How can a nanobody grip a surface that mixes greasy side chains with charged ones? The site in question, on a bacterial DNA-binding protein, is largely helical and sets leucine, isoleucine and tryptophan beside arginine and glutamine. A binder has to cover the nonpolar patches without stranding the polar groups around them.

Target sequence: MAGLEPAHGDEILTIKEVAANLRLAARTLRQWADVGIIPAFKLGRQWRFRRTDIENWLRGGADRRKFDG

Starting nanobody: DVQLVESGGGLVNPGGSLRLSCAASGRTSSISIMGWFRQAPGKEREFVVAISSSGITLDAVSLEGRFTISRDNAKNTVYLQINSLRPEDTAVYYCASASRGPGPGVNSPSAYDYWGQGTLVTVSS

Predicted starting complex, target first:
């Protein structure tokens, strides 16, 4: 799972950057990454996020109905 | 249908603490998330915090550390503990519930299906 794909130019975001964009606390995003609610990957011991994955995740969540859990 | 009833609001001194409760009744098996919004005079309704039935929490970035949510699934009740109260915390606090799980847009009022009548918290200045 080493991040071999980041070299192709997709912007990689930190928890702080994603939290500010979503207006949610960083601890929420850590928890969501831990349980797989938000698309994320580990670089070392830290969560990282691909911008395109976050954008797709946001687009796919526009439905207000419950998602499969 | 789901009915939500808030309680615990009141007048408190700065630096004090308050615990709000929200009890759900009706079709409570459809509830996946319960949470809190607040609305100060002249402002838009603002997300505070929420918790899913499985214990996944959602916190607003602007309120980190002072607001803690907990849930008693057996009683279909959530609690909001507010510590270190400040005059800017003065608002009507609304309980809300949704059938969706945690995910994108959950900090928007449009994600919530049912709302309580609100409970007023006033922090003296």
């Amino acid at each position: 799972m080493a991040g071999l794909e980041p070299a192709h130019g997709d912007e990689i975001l930190t928890i702080k950057e994603v939290a500010a964009n979503l207006r949610l606390a960083a601890r929420t995003l850590r928890q969501w990454a831990d349980v797989g609610i938000i698309p994320a990957f580990k670089l070392g011991r830290q969560w990282r996020f691909r911008r395109t994955d976050i954008e797709n995740w946001l687009r796919g969540g526009a439905d207000r109905r419950k998602f499969d859990g | 249908d789901v009915q939500l009833v808030e309680s615990g609001g009141g007048l408190v001194n700065p630096g004090g603490s308050l615990r709000l409760s929200c009890a759900a009744s009706g079709r409570t098996s459809s509830i996946s998330i319960m949470g809190w919004f607040r609305q100060a005079p002249g402002k838009e309704r603002e997300f505070v915090v929420a918790i899913s039935s499985s214990g996944i929490t959602l916190d607003a970035v602007s309120l980190e550390g002072r607001f803690t949510i907990s849930r008693d699934n057996a009683k279909n009740t959530v609690y909001l503990q507010i510590n270190s109260l400040r005059p800017e915390d003065t608002a009507v606090y609304y309980c809300a519930s949704a059938s969706r799980g945690p995910g994108p847009g959950v900090n928007s009022p449009s994600a919530y299906d049912y709302w309580g009548q609100g409970t007023l918290v006033t922090v003296s200045s």

Residues are numbered sequentially along each chain, not by an antibody scheme. All structures and outcomes are computed rather than measured, with each mutation judged by comparing the interface scores of predicted complexes. Every design is made from, and compared with, the best one so far, called the incumbent.

What happens when the binder's Ser99, in CDR3, changes to Val?

Prediction: The design ranks lower than the starting nanobody. Ser99 has no steady contact with the target, yet with valine the model finds no reliable binding arrangement. Contacts do not explain this, though a branched side chain might disturb the loop's shape.

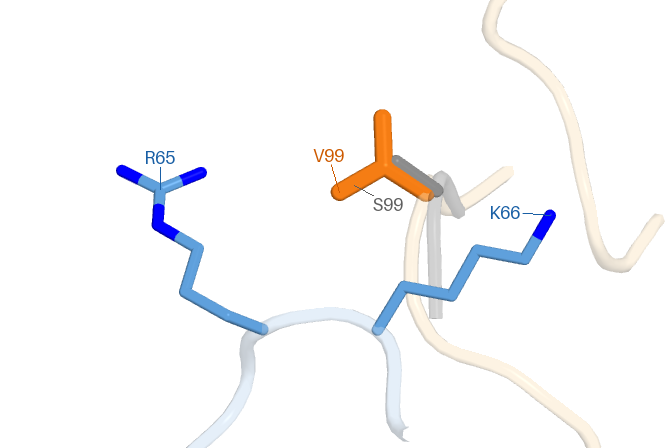
Ser99 to Val, overlaid on the incumbent's pose near target Arg65 and Lys66, with the old side chain gray, the new one orange and target residues blue. The close-ups each come from a single predicted structure, whose polar contacts are dashed; the text follows the consensus of the predictions, so the two can differ.

How does the mutation Gly101 to Ser, in the same loop, fare?

Prediction: It scores below the incumbent. Gly101 only grazes target Lys66 and Phe67, and the serine design cannot be placed with confidence. Glycine allows backbone angles that other residues resist, and the loop may rely on that freedom.

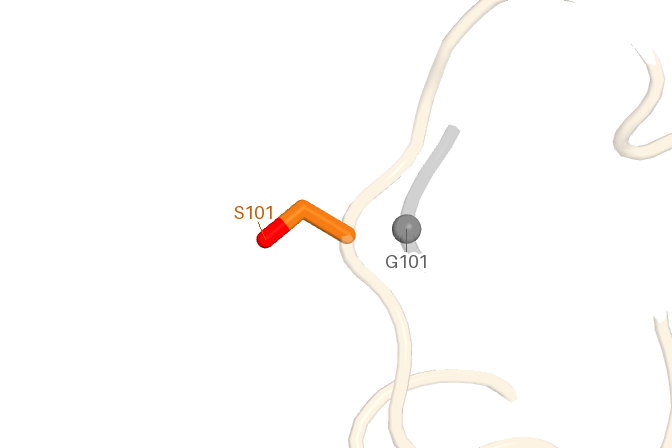
Gly101 to Ser, with no target residue near enough to be drawn.

What follows from changing the binder's Leu58, in CDR2, to Tyr?

Prediction: The design is inferior by the score. Leucine lies against target Trp32, whereas tyrosine leaves the pose uncertain. Aromatic rings can pair well, but there may be too little room here for a larger, stiffer side chain.

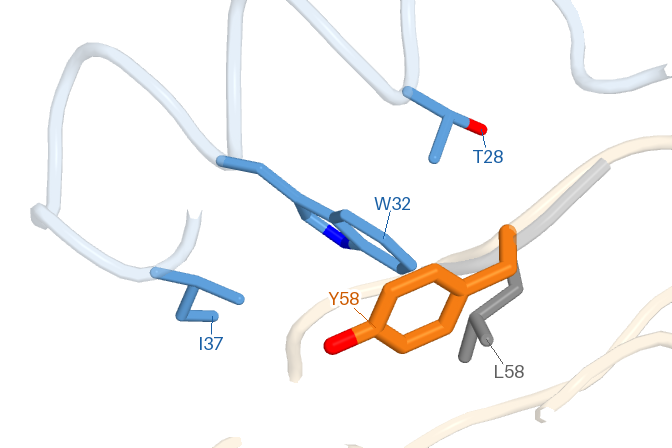
Binder Leu58 to Tyr, overlaid on the incumbent's pose beside target Thr28, Trp32 and Ile37.

What is the effect of the neighboring CDR2 mutation Thr57 to Asp?

Prediction: It is predicted to destabilize the complex. Thr57 hydrogen-bonds through its backbone to target Gln31 and Trp32, and through its side chain to Gln31. No dependable pose emerges with aspartate, which adds a charge and cannot donate a hydrogen bond as the hydroxyl can.

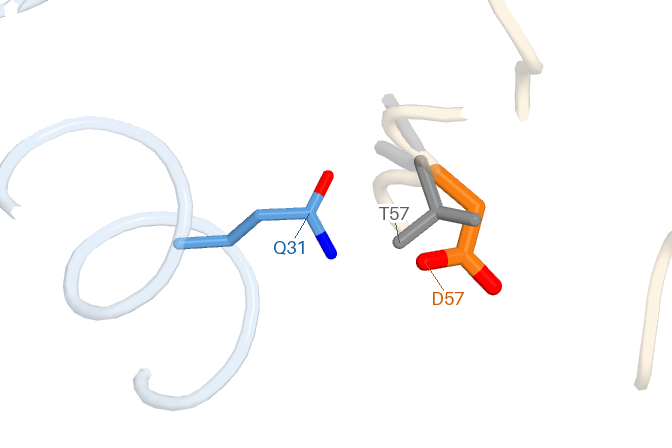
Thr57 to Asp, overlaid on the incumbent's pose next to target Gln31.

How does Ile56 to Val, also in CDR2, compare?

Prediction: The design ranks lower. Ile56 rests against target Gln31, Val35 and Ile37, and with valine the model no longer settles on a complex. Valine is one carbon shorter and probably covers this largely nonpolar patch less fully.

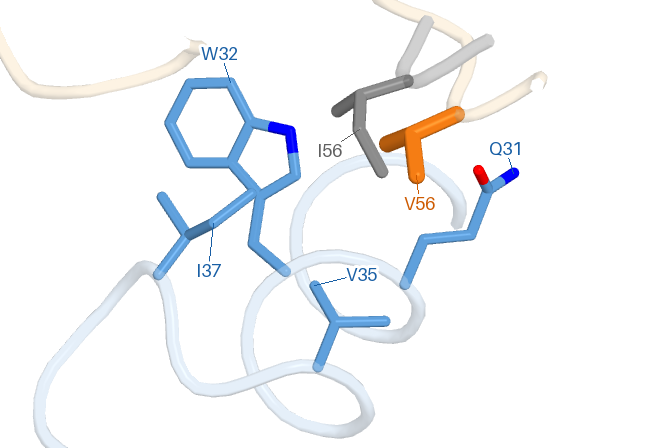
Ile56 to Val among target Gln31, Trp32, Val35 and Ile37.

What if the binder's Thr57 becomes Val?

Prediction: This design scores below the incumbent, and its placement is uncertain. Valine has nearly the shape of threonine, with a methyl in place of the hydroxyl. That suggests the side-chain hydrogen bond to target Gln31 matters and shape alone is insufficient.

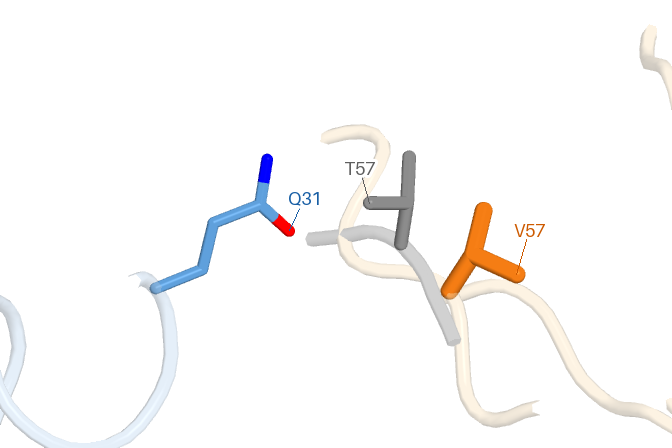
Thr57 to Val beside target Gln31.

What does Asp59 to Glu do in CDR2?

Prediction: The design is superior by the score and becomes the incumbent. Asp59 forms a salt bridge with target Arg27, and its backbone hydrogen-bonds to Thr28 and to the backbone of Ala25 on the target. Glutamate keeps all of this and also packs against Arg27. Its extra methylene plausibly lets it lie along the arginine while the charges stay paired.

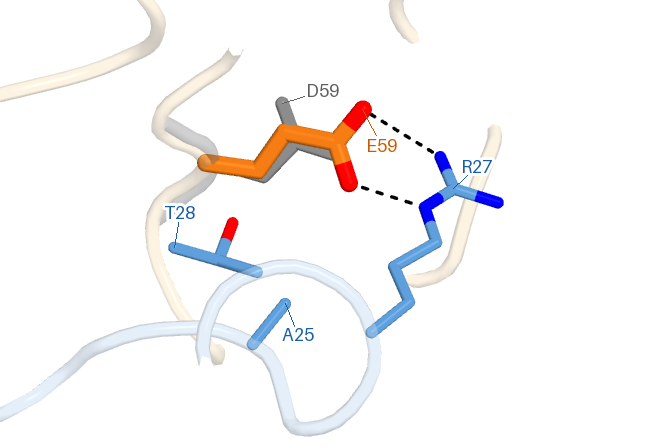
Asp59 to Glu with target Ala25, Arg27 and Thr28.

With Glu59 in place, how does the binder's Ile56 to Ala fare?

Prediction: It ranks far lower, with no trustworthy pose. Alanine removes most of the side chain that meets target Gln31, Val35 and Ile37. Together with the valine result, this suggests that the patch needs the reach of isoleucine.

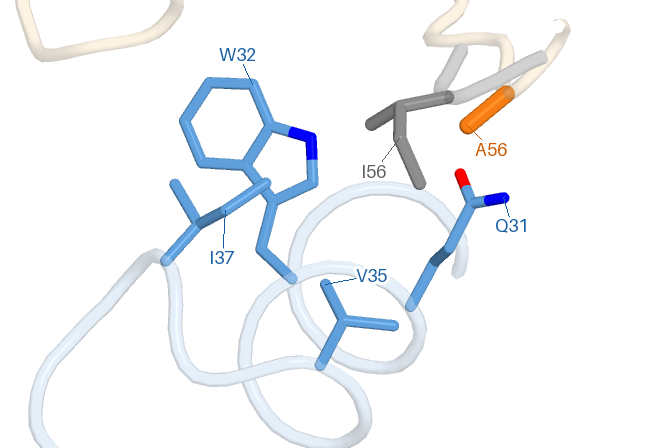
Ile56 to Ala, overlaid on the incumbent's pose near target Gln31, Trp32, Val35 and Ile37.

What comes of changing the binder's Thr57 to Asn?

Prediction: The design scores far below the incumbent and is not confidently docked. Asparagine can both donate and accept hydrogen bonds, but its polar atoms sit farther from the backbone. Given the aspartate and valine results, target Gln31 seems to favor threonine's particular combination of a hydroxyl and a compact, branched shape.

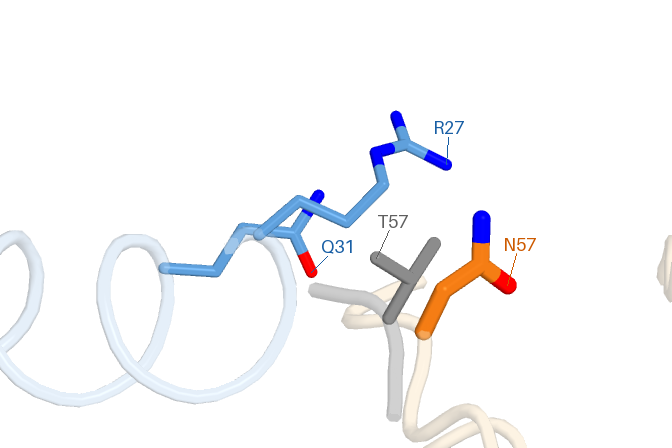
Thr57 to Asn near target Arg27 and Gln31.

How does the complex respond to Pro104 to Met, in CDR3?

Prediction: The mutation is predicted to destabilize it greatly. Pro104 sits against Trp57, Leu58 and Gly61 of a target helix, and the methionine design has no reliable pose. Methionine is also nonpolar, but it is long and flexible, whereas proline's compact ring restrains the backbone.

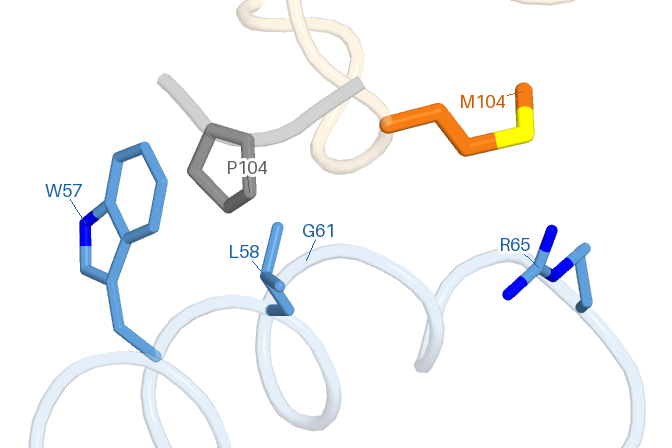
Pro104 to Met, overlaid on the incumbent's pose by target Trp57, Leu58, Gly61 and Arg65.

What about the nearby CDR3 mutation Pro102 to Ile?

Prediction: The design is inferior by the score. Pro102 nestles against target Trp32 and Ile37, while isoleucine leaves the binding arrangement in doubt. Proline rings often stack well on tryptophan, and losing that fit or the loop's stiffness could be responsible.

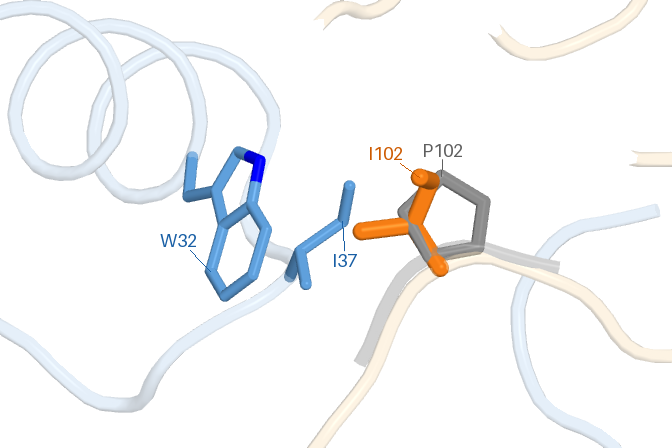
Pro102 to Ile beside target Trp32 and Ile37.

What happens when the binder's Leu58 changes to Ala?

Prediction: The design ranks far higher and becomes the incumbent, carrying Glu59 with it. Where leucine presses on target Trp32, alanine only brushes Thr28 and Trp32. Elsewhere, the binder's Val106 gains contact with target Leu24, and its Ile56 loses contact with target Gln31.

Since tyrosine scores below leucine and alanine above it, a reasonable inference is that this position is crowded. A small residue may let the surrounding loops settle more comfortably, even though it touches less of the target itself.

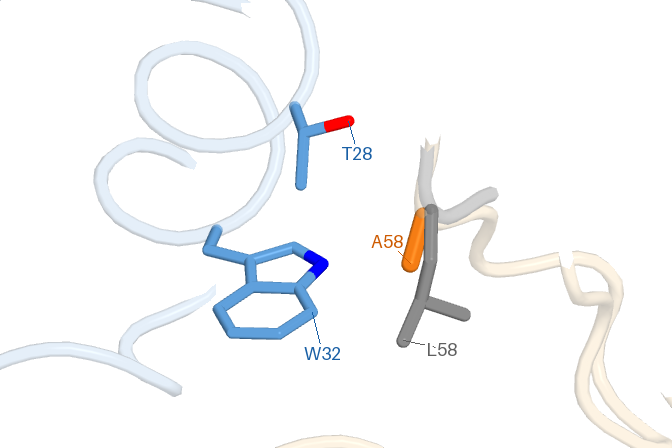
Binder Leu58 to Ala near target Thr28 and Trp32.

On this new background, what does Asp113 to Glu do in CDR3?

Prediction: The score is about level, and the incumbent stays. Asp113 forms a salt bridge with target Arg65, while glutamate makes no lasting contact. The bridge therefore seems to contribute little, perhaps because it is exposed to water. The same lengthening that helps at binder position 59 brings no benefit here.

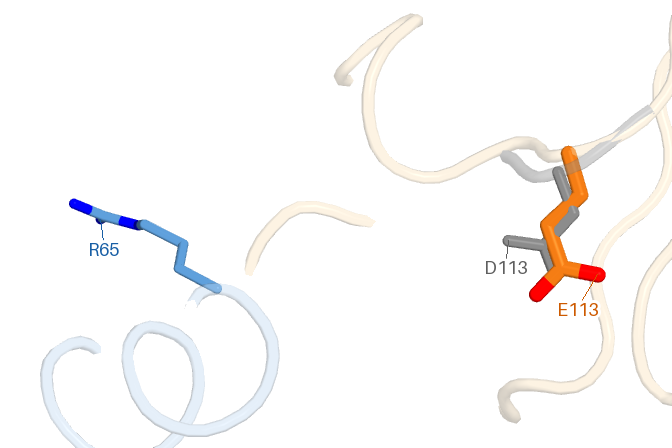
Asp113 to Glu near target Arg65.

How does the binder's Pro104 to Tyr compare?

Prediction: It scores far below the incumbent, and the model cannot place it reliably. Proline's fit against target Trp57, Leu58 and Gly61 may leave little room for a large aromatic ring, and tyrosine also gives up the backbone restraint.

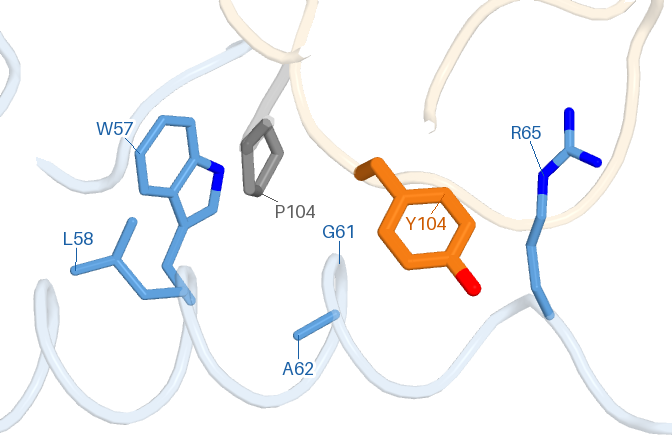
Pro104 to Tyr, overlaid on the incumbent's pose by target Trp57, Leu58, Gly61, Ala62 and Arg65.

What is the effect of Tyr112 to Thr, in CDR3?

Prediction: The design is far inferior by the score, and its pose is uncertain. Tyr112 makes only glancing contact with target Arg65, too little to explain so large a loss. Its ring may instead support CDR3 from within the nanobody.

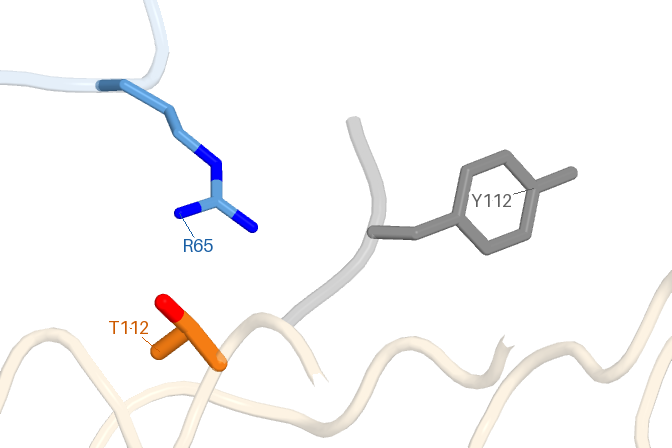
Tyr112 to Thr, overlaid on the incumbent's pose near target Arg65.

What if the binder's Pro104 becomes Ile?

Prediction: The design ranks far lower. Isoleucine meets the same target residues as proline: Trp57, Leu58 and Gly61. Elsewhere, the binder's Glu64 gains contact with target Ala25, while its Val106 loses contact with target Leu24. Keeping the same neighbors is evidently not enough, and the changes elsewhere suggest that proline helps set how the loop sits.

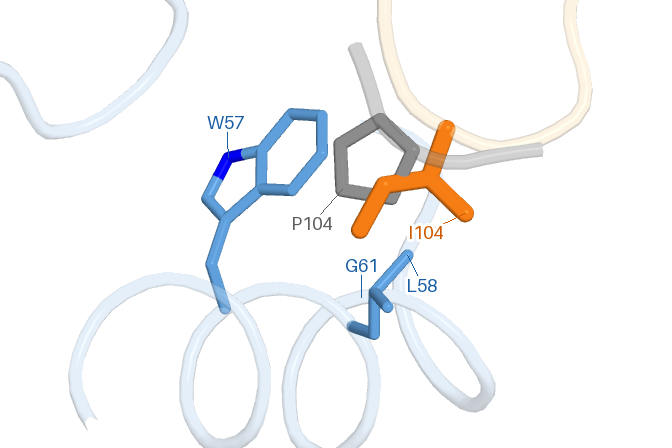
Pro104 to Ile against target Trp57, Leu58 and Gly61.

How does Pro104 to Lys fare in the same binder loop?

Prediction: It is predicted to destabilize the complex greatly, and no convincing pose appears. Lysine brings a positive charge to the nonpolar patch at target Trp57 and Leu58, near target Arg65. Because the uncharged replacements also score far lower, loss of the proline ring is the likelier shared cause.

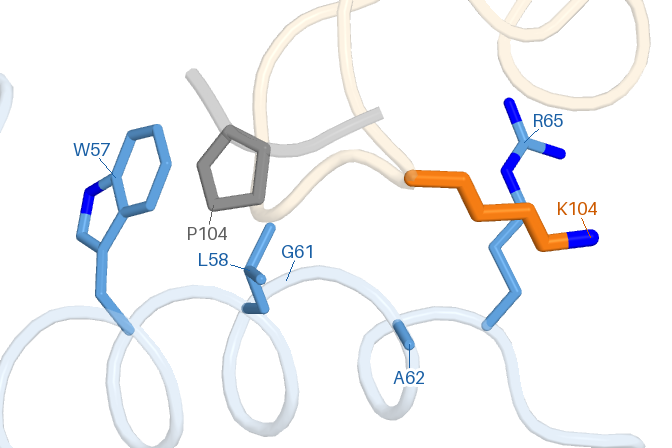
Pro104 to Lys, overlaid on the incumbent's pose by target Trp57, Leu58, Gly61, Ala62 and Arg65.

What follows from Ala111 to Gln, in CDR3?

Prediction: The ranking is essentially unchanged, so the incumbent remains. Alanine is just within reach of target Arg65, and glutamine has no consistent partner on the target. The position probably faces solvent, where a longer polar side chain costs little and adds little.

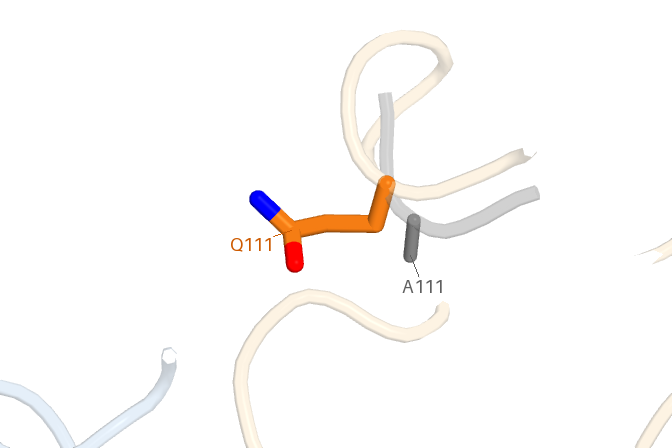
Ala111 to Gln, with no target residue close enough to be shown.

The best design overall carries Asp59 to Glu and Leu58 to Ala. It ranks far higher than the starting nanobody, and its interface is predicted with confidence.

Final nanobody: DVQLVESGGGLVNPGGSLRLSCAASGRTSSISIMGWFRQAPGKEREFVVAISSSGITAEAVSLEGRFTISRDNAKNTVYLQINSLRPEDTAVYYCASASRGPGPGVNSPSAYDYWGQGTLVTVSS

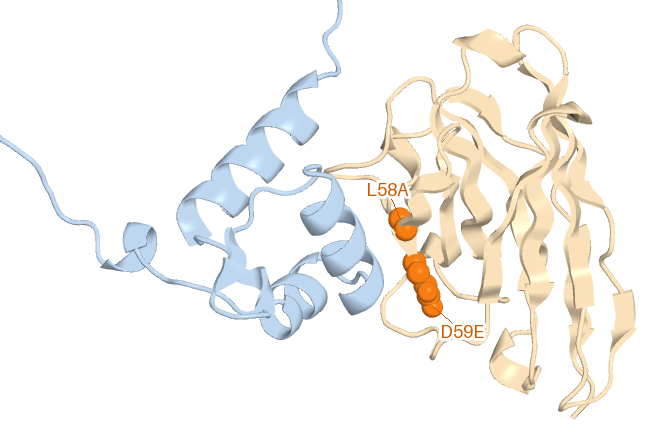
The whole final complex, with the target pale blue, the binder pale orange and the side chains that differ from the start as orange spheres.

What, then, does this target want from a binder? In CDR2, the predictions favor isoleucine at position 56 to cover target Val35 and Ile37, and threonine at 57 to hydrogen-bond with target Gln31. They favor a small residue such as alanine at 58, beside target Trp32, and glutamate at 59 to pair with target Arg27 while the backbone bonds to Ala25 and Thr28.

In CDR3, they favor proline at 102 against target Trp32 and Ile37, and especially proline at 104 against target Trp57, Leu58 and Gly61. The binder's Phe47, Val61, Val106 and Asn107 gather around target Leu24 in the model, although no mutation tests them. Also untested is the binder's Arg100, which lies close to the like charges of target Arg64 and Arg65. Binder positions 111 and 113 each tolerate the one change tried.

The predictions argue against shortening the binder's Ile56, replacing its Thr57, putting bulk at 58 or giving up either proline. They also favor keeping its Ser99, Gly101 and Tyr112, which touch the target little or not at all but may hold CDR3 in the shape this surface needs.